Mutations in a minibinder against RPABC3

The target is subunit RPABC3 of DNA-directed RNA polymerases I, II, and III, from Basidiomycota.

Target sequence: MSTSIVFDHLFTVDSIDKDGKKFDRVARVGAISTTPNLNCIIDLPIEIFSLSQNEKFTLALSTSLSSDNGTSGWRPGMGNEGLAADYEYVCFGKVYKFDEGKQEIATAYISFGGLLLAITGHVRYLTDISVGEDIYLLIRR

Starting binder, the first template: LERLREFFEPGFAQLPKGYSAEELVEIHRKVQEELWEEIIEFLGVKEEEEEEMKEAREEGLKRLKEVLKEIEKQ

Predicted complex (target, then binder):
């Protein structure tokens, strides 16, 4: 069975609201991976899901929540079954922007209904993330 | 135009225990309201596009409600 997971890495929270608390309902969380040159910044709706300083979490991106790979996009009933059942926080969104910088370091920007995720790292970790793609965010601790 | 709709595609794909679909939609709306000015700056939304941005948000929230209502029935 083919996997739909296009990104799967372990992160440790290294900052929360680094520039001061700007929002009542959102935390801007920065995290670093044990993988060199891989980090992310994620906006989290703290009423629903929050992370603490130094907490470890897995962040995965998948094109589908179905174990029967080959179906993508938004489908009724998928949020509590299949791949999503193994995770604490699941969102659906779009890959909005991909900025390639120097020395093969790039940033992928993904929007989940306005909540942003920015993943910065070597392009080899981001090769399966394409602008315009539907994508699921899956987080577990 | 189309980029605004894509940016506001539904966010939450789960219904946490203890939440109704309507509660989660309202939480998402309030989150979007807090992020509004940063989203405008990030996307480079011009003044003449702001009404389209509001429409895109409401379309996304309506779709989110539909999805969460389906999940709630399970």
């Amino acid at each position: 069975m083919s996997t739909s997971i296009v990104f799967d890495h372990l992160f440790t929270v290294d900052s929360i609201d680094k520039d001061g608390k700007k929002f009542d309902r959102v935390a801007r969380v920065g995290a670093i991976s044990t993988t060199p040159n891989l980090n992310c910044i994620i906006d989290l709706p703290i009423e629903i899901f929050s992370l603490s300083q130094n907490e470890k979490f897995t962040l995965a991106l998948s094109t589908s929540l179905s174990s029967d790979n080959g179906t993508s996009g938004w489908r009724p009933g998928m949020g509590n079954e299949g791949l999503a059942a193994d995770y604490e926080y699941v969102c659906f969104g779009k890959v909005y922007k991909f900025d390639e910088g120097k020395q093969e370091i790039a940033t992928a920007y993904i929007s989940f209904g306005g909540l942003l995720l920015a993943i910065t790292g070597h392009v080899r970790y981001l090769t399966d993330i394409s602008v315009g793609e539907d994508i699921y965010l899956l987080i577990r601790r | 135009l189309e980029r605004l709709r894509e940016f506001f595609e539904p966010g939450f794909a789960q219904l946490p225990k203890g939440y109704s679909a309507e509660e989660l939609v309202e939480i998402h709306r309030k989150v979007q309201e807090e992020l509004w000015e940063e989203i405008i700056e990030f996307l480079g939304v011009k003044e003449e596009e702001e009404e389209e941005m509001k429409e895109a948000r409401e379309e996304g929230l309506k779709r989110l409600k539909e999805v969460l209502k389906e999940i709630e029935k399970q």

Every effect reported here rests on a computed assessment of a predicted interface, so neither structures nor outcomes are measured.

The prediction for R3I+Q32K+E34R is a large setback. In the template, binder R3 in helix 1 hydrogen-bonds to target Y96, while Q32 and E34 in helix 2 bond to the target backbone, the former at G113 and the latter at D24 and R25. The mutant cannot be placed reliably on the target, so its contacts offer no explanation and no single mutation can be blamed. The template is kept.

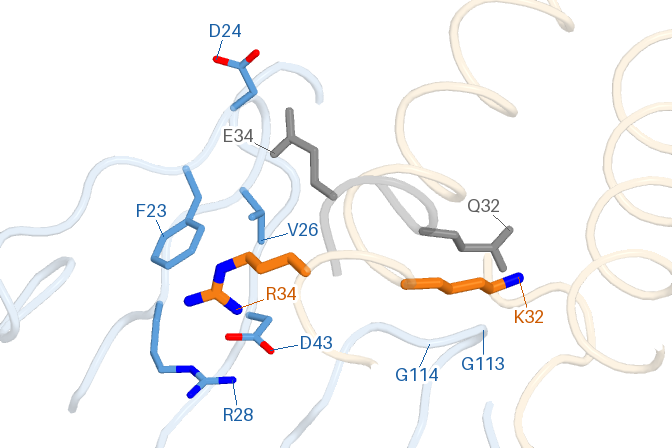
E34R and Q32K near target F23, D24, R28 and G113, with old side chains gray, new ones orange and target residues blue. Only one of the repeated predictions is pictured each time, with dashes for its possible hydrogen bonds; the description keeps to bonds found in a majority of the models.

When it comes to P10G+F12Y, predicted binding gets much better. Both sit in the loop after helix 1. Binder G10, like the proline, only grazes the target around F92 and G113, and Y12 keeps the phenylalanine's contacts with target P45, I48 and Y89. Elsewhere, binder E9 gains packing against target W74 and F92, and binder R63 bonds to the W74 backbone. Glycine may let the loop settle more comfortably, though neither mutation is tested alone. This mutant becomes the template.

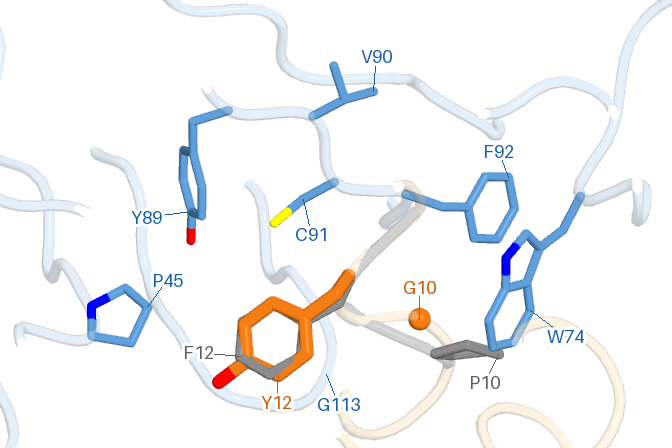
F12Y and P10G with target P45, W74, Y89, F92 and G113.

H28W+V67R has no clear effect on modelled binding. In helix 2, the tryptophan retains the histidine's contacts with target G113 and L115 and extends to P45, I48 and C91. In helix 3, position 67 trades target W74 for F92. Binder E9, Y12 and Y19 each lose some packing, which may offset the larger ring's gains. Neither mutation is adopted.

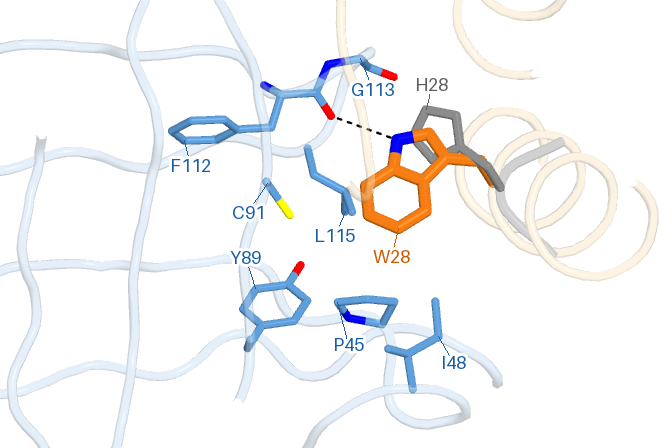
H28W among target P45, I48, C91, G113 and L115.

F7L+F8N+I39N is predicted to bind more loosely than the template and is dropped. Binder F7 in helix 1 lies against target Y96, S111, G114 and L116. Leucine still bonds through its backbone but packs only against Y96. Position 8 stays peripheral, and N39 in helix 2 adds a hydrogen bond to the target G114 backbone. Losing the ring's broad nonpolar surface is a plausible cause.

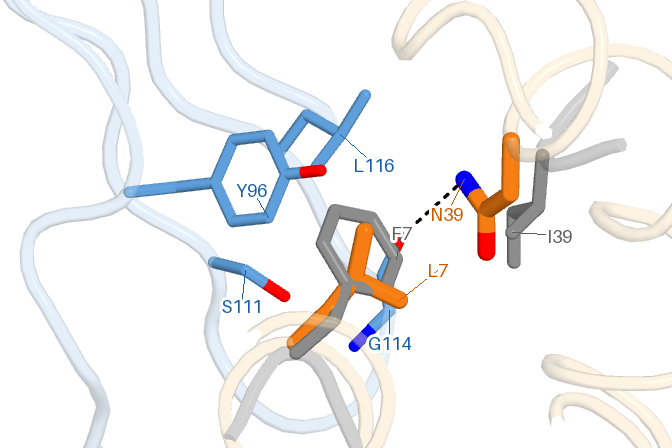
F7L and I39N with target Y96, S111, G114 and L116.

The affinity of E9K+E34D is estimated to be close to the template's. Loop residue K9 gives up packing on target W74 and F92 and brings a positive charge near target K94, but its backbone bond to target G113 survives, and binder E6 gains a salt bridge with K94. The shorter D34 stops packing against target R25 yet still bonds to the D24 and R25 backbone. The template is unchanged.

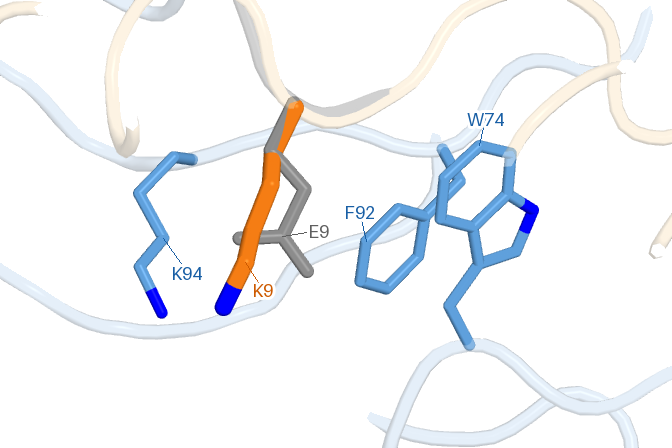
E9K beside target W74, F92 and K94.

F7N+G11M+R63F is expected to leave the binder far less able to bind. N7 loses the phenylalanine's packing, and F63 in helix 3 loses the arginine's hold on target W74. In the loop, M11 keeps the backbone bond to target F92 and touches G113, but binder E9 loses its own backbone bond to G113. The damage may come from several places, and the mutant is discarded.

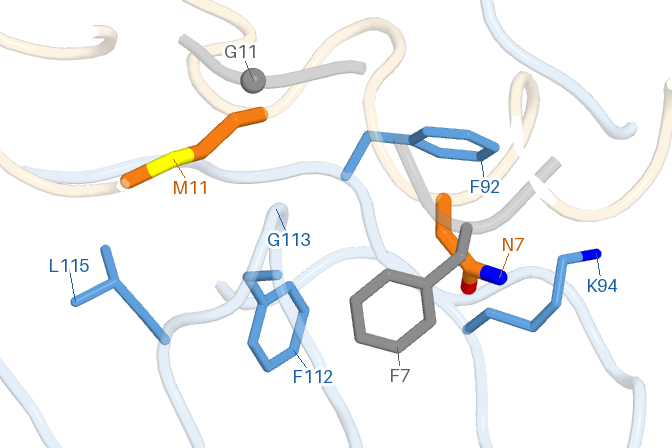
F7N and G11M near target F92, K94 and G113, with the old binder laid onto the new pose.

For L35M+F42L+Q74R, the computed result is a setback. In helix 2, M35 keeps target F23 but exchanges V26 for L116, and L42 keeps target Y96 and L116 but no longer reaches Y109. The binder's terminal residue 74 touches target G77 either way. Binder E38 and I39 also lose packing, which suggests a poorer fit along this stretch of helix. The template stands.

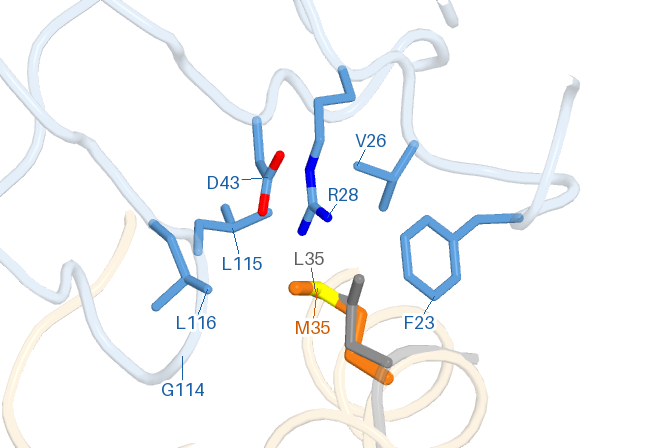
L35M with target F23, V26, L115 and L116.

With I27M+E38Q, predicted binding stays about where it was. Both are in helix 2. M27 covers target E47 and I48 as the isoleucine does. Q38 gives up salt bridges to target K22 and R28 but hydrogen-bonds to target D43, while binder E34 gains a salt bridge with target R25. The new polar contacts may compensate for the old. The pair is not carried forward.

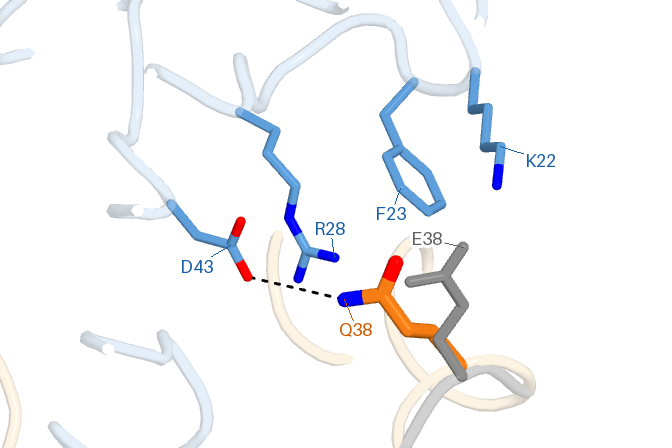
E38Q among target K22, F23, R28 and D43.

Y19F+R63K+E70Q makes little difference to computed binding. Without its hydroxyl, loop residue 19 cannot bond to the target E47 backbone, and it also leaves I48. In helix 3, K63 still rests on target W74 but loses the hydrogen bond, and Q70 only brushes target P76. These contacts appear dispensable. The template remains as it is.

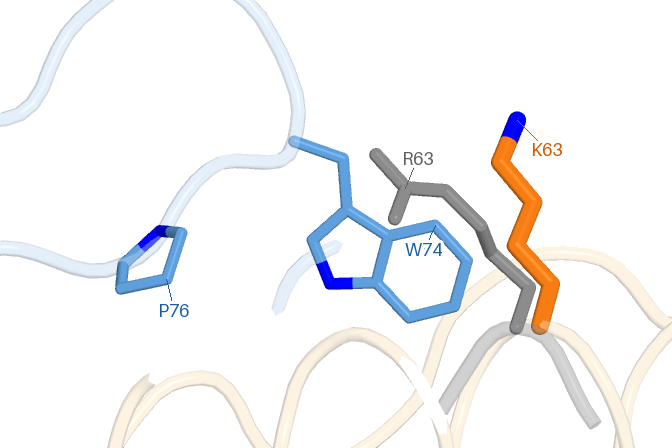
R63K beside target W74 and P76.

L15P+E70L is probably indistinguishable from the template in predicted affinity and is not adopted. Loop residue L15 hardly reaches target N80, so little is lost when proline makes no lasting contact. L70 lies against target P76 just as the glutamate does, suggesting that charge matters little there.

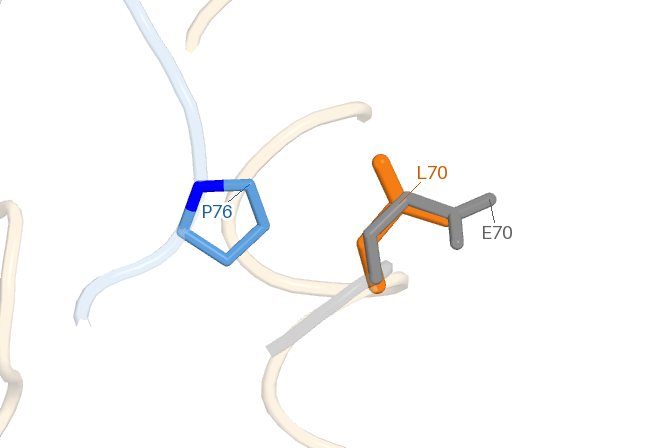
E70L next to target P76.

The estimated affinity of G11F+A13Y+E34K is lower than the template's. Both new loop rings keep their backbone bonds and add packing, F11 on target F92 and Y13 on a patch including target L65, W74 and M78. K34 forms a salt bridge with target D24 but loses the hydrogen bonds to the D24 and R25 backbone. That loss may outweigh the gains, although the bulkier loop could also contribute. The mutant is set aside.

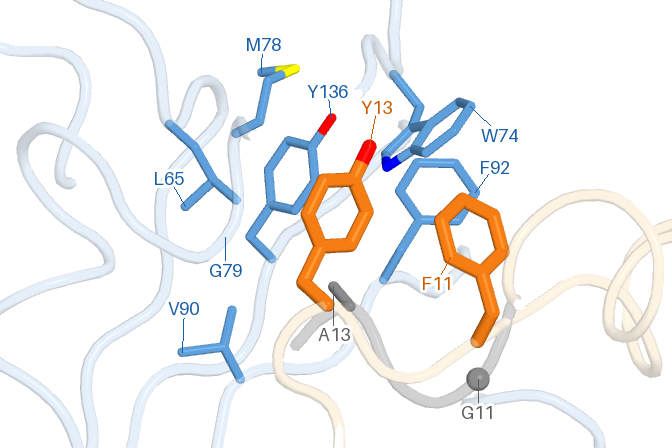
A13Y and G11F with target L65, W74, M78, V90, F92 and Y136.

F8Q+G10I+L35V is predicted to leave the binder much less able to hold the target. Q8 remains marginal. I10 presses on target F112 and G113, while nearby binder Y12 loses target P45 and I48, as though a side chain at position 10 displaces the loop. The smaller V35 reaches target F23 but not V26. None of these is kept.

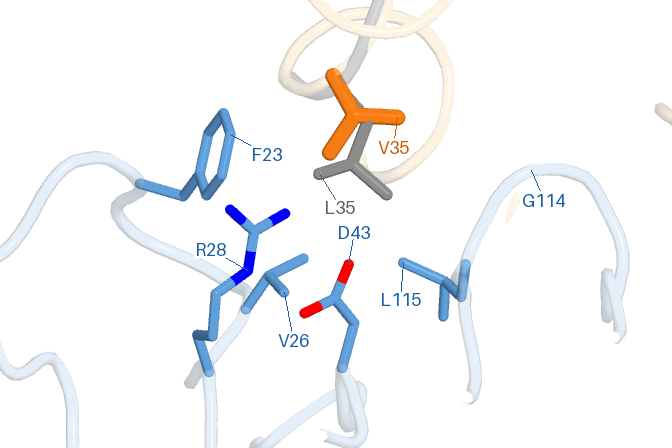
L35V near target F23, V26 and L115.

The modelled outcome for F7E+L35F is a large setback. E7 retains packing only on target Y96 and puts a charge where the ring lies against a largely nonpolar surface, which is likely to be costly. F35 adds contact with target D43 and L115, but binder E9 loses its packing on target W74 and F92. The template is retained.

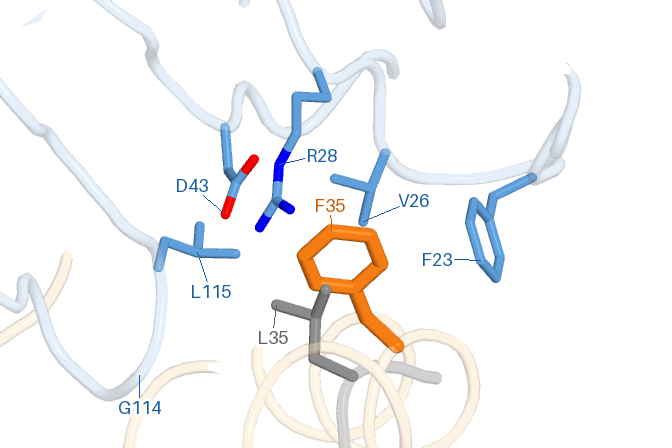
L35F among target F23, V26, D43 and L115.

As for E34D+V67F, computed binding stays roughly level. Aspartate again preserves the bonds to the target D24 and R25 backbone. F67 spreads from target W74 onto R75 and P76, while binder R63 loses its bond to W74. The wider contact brings no evident benefit, and the template does not change.

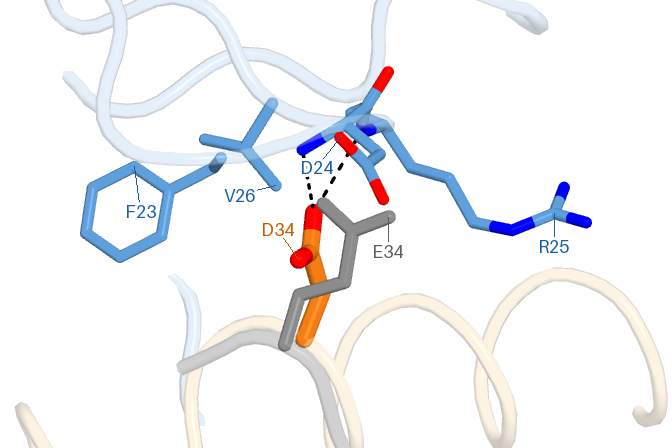
E34D with target F23, D24, R25 and V26.

F7A+L35F+L43V weakens predicted binding and is not kept. A7 makes backbone bonds but none of the ring's packing, and V43 in helix 2 scarcely reaches target Y96, so both mutations uncover that tyrosine. F35 reaches target D43, while binder E38 loses its salt bridges to target K22 and R28. Reduced packing around Y96 is a likely contributor.

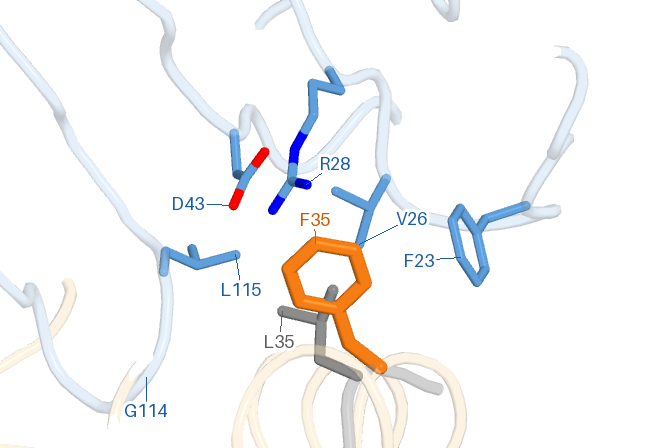
L35F with target F23, V26, R28 and D43.

K30R+E34D+V67R is predicted to bind more tightly than the template and replaces it. R30 in helix 2 lies against target R25 despite their like charges, as the lysine does, and D34 keeps its bonds to the target backbone. R67 spans target W74 and F92, whose aromatic rings can suit a flat guanidinium group, while binder E9 and R63 lose W74. The contacts do not clearly explain the gain. E34D and V67R each appear in neutral mutants, so K30R or the combination may be responsible.

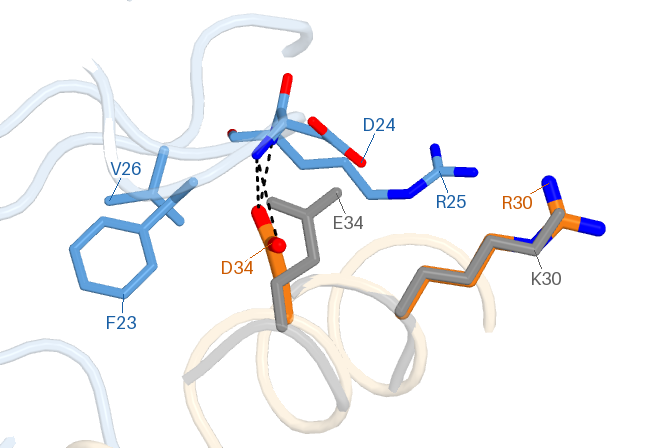
E34D and K30R beside target F23, D24, R25 and V26.

The affinity of G10L+V31Q+D34I is estimated to be far below that of the new template. L10 packs against target F112 and G113, and binder Y12 loses target P45 and I48, repeating the pattern seen with isoleucine. Q31 in helix 2 gains a bond to the target R25 backbone but leaves L115. The I34 side chain cannot hydrogen-bond at all. Each could contribute, and the mutant is dropped.

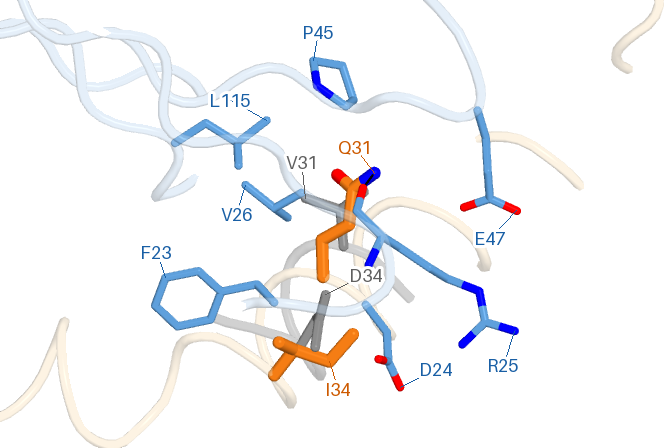
V31Q and D34I with target F23, D24, R25, V26, P45 and L115.

The best design overall is P10G+F12Y+K30R+E34D+V67R. It has a confidently modelled interface and is predicted to bind far better than the starting binder.

Final sequence: LERLREFFEGGYAQLPKGYSAEELVEIHRRVQEDLWEEIIEFLGVKEEEEEEMKEAREEGLKRLKERLKEIEKQ

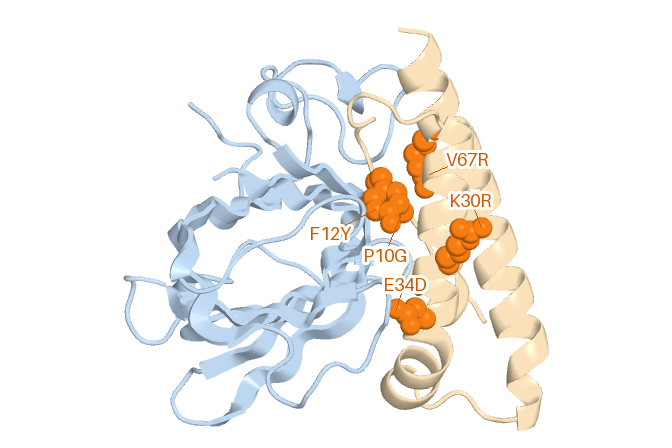
The final complex, with the target pale blue, the binder pale orange and side chains that differ from the start as orange spheres.

The predictions favor a binder that combines nonpolar packing with hydrogen bonds to the target backbone, though every mutant carries several changes and preferences at single positions are inferred. Binder F7, supported by F42 and L43, covers the surface around target Y96 and L116, and every mutant replacing F7 fares worse. Binder V31 and L35 cover target F23, V26 and L115, and no mutant replacing either matches its template. The loop bonds to the backbone of target G113, F92 and V90 through binder positions 9, 11 and 13. It does best with glycine at 10 and an aromatic ring at 12 against target P45, I48 and Y89.

At binder position 34, the predictions favor aspartate or glutamate despite nearby target D24, probably because a carboxylate accepts hydrogen bonds from the target backbone. Arginines at 30 and 67 are favored in combination with D34, while positions 15, 19, 27 and 70 tolerate the changes tried. The predictions argue against smaller or polar residues at 7, bulk at 10 and perhaps 11, and basic or nonpolar residues at 34. Extra contacts from a larger side chain are not by themselves a sign of better predicted binding.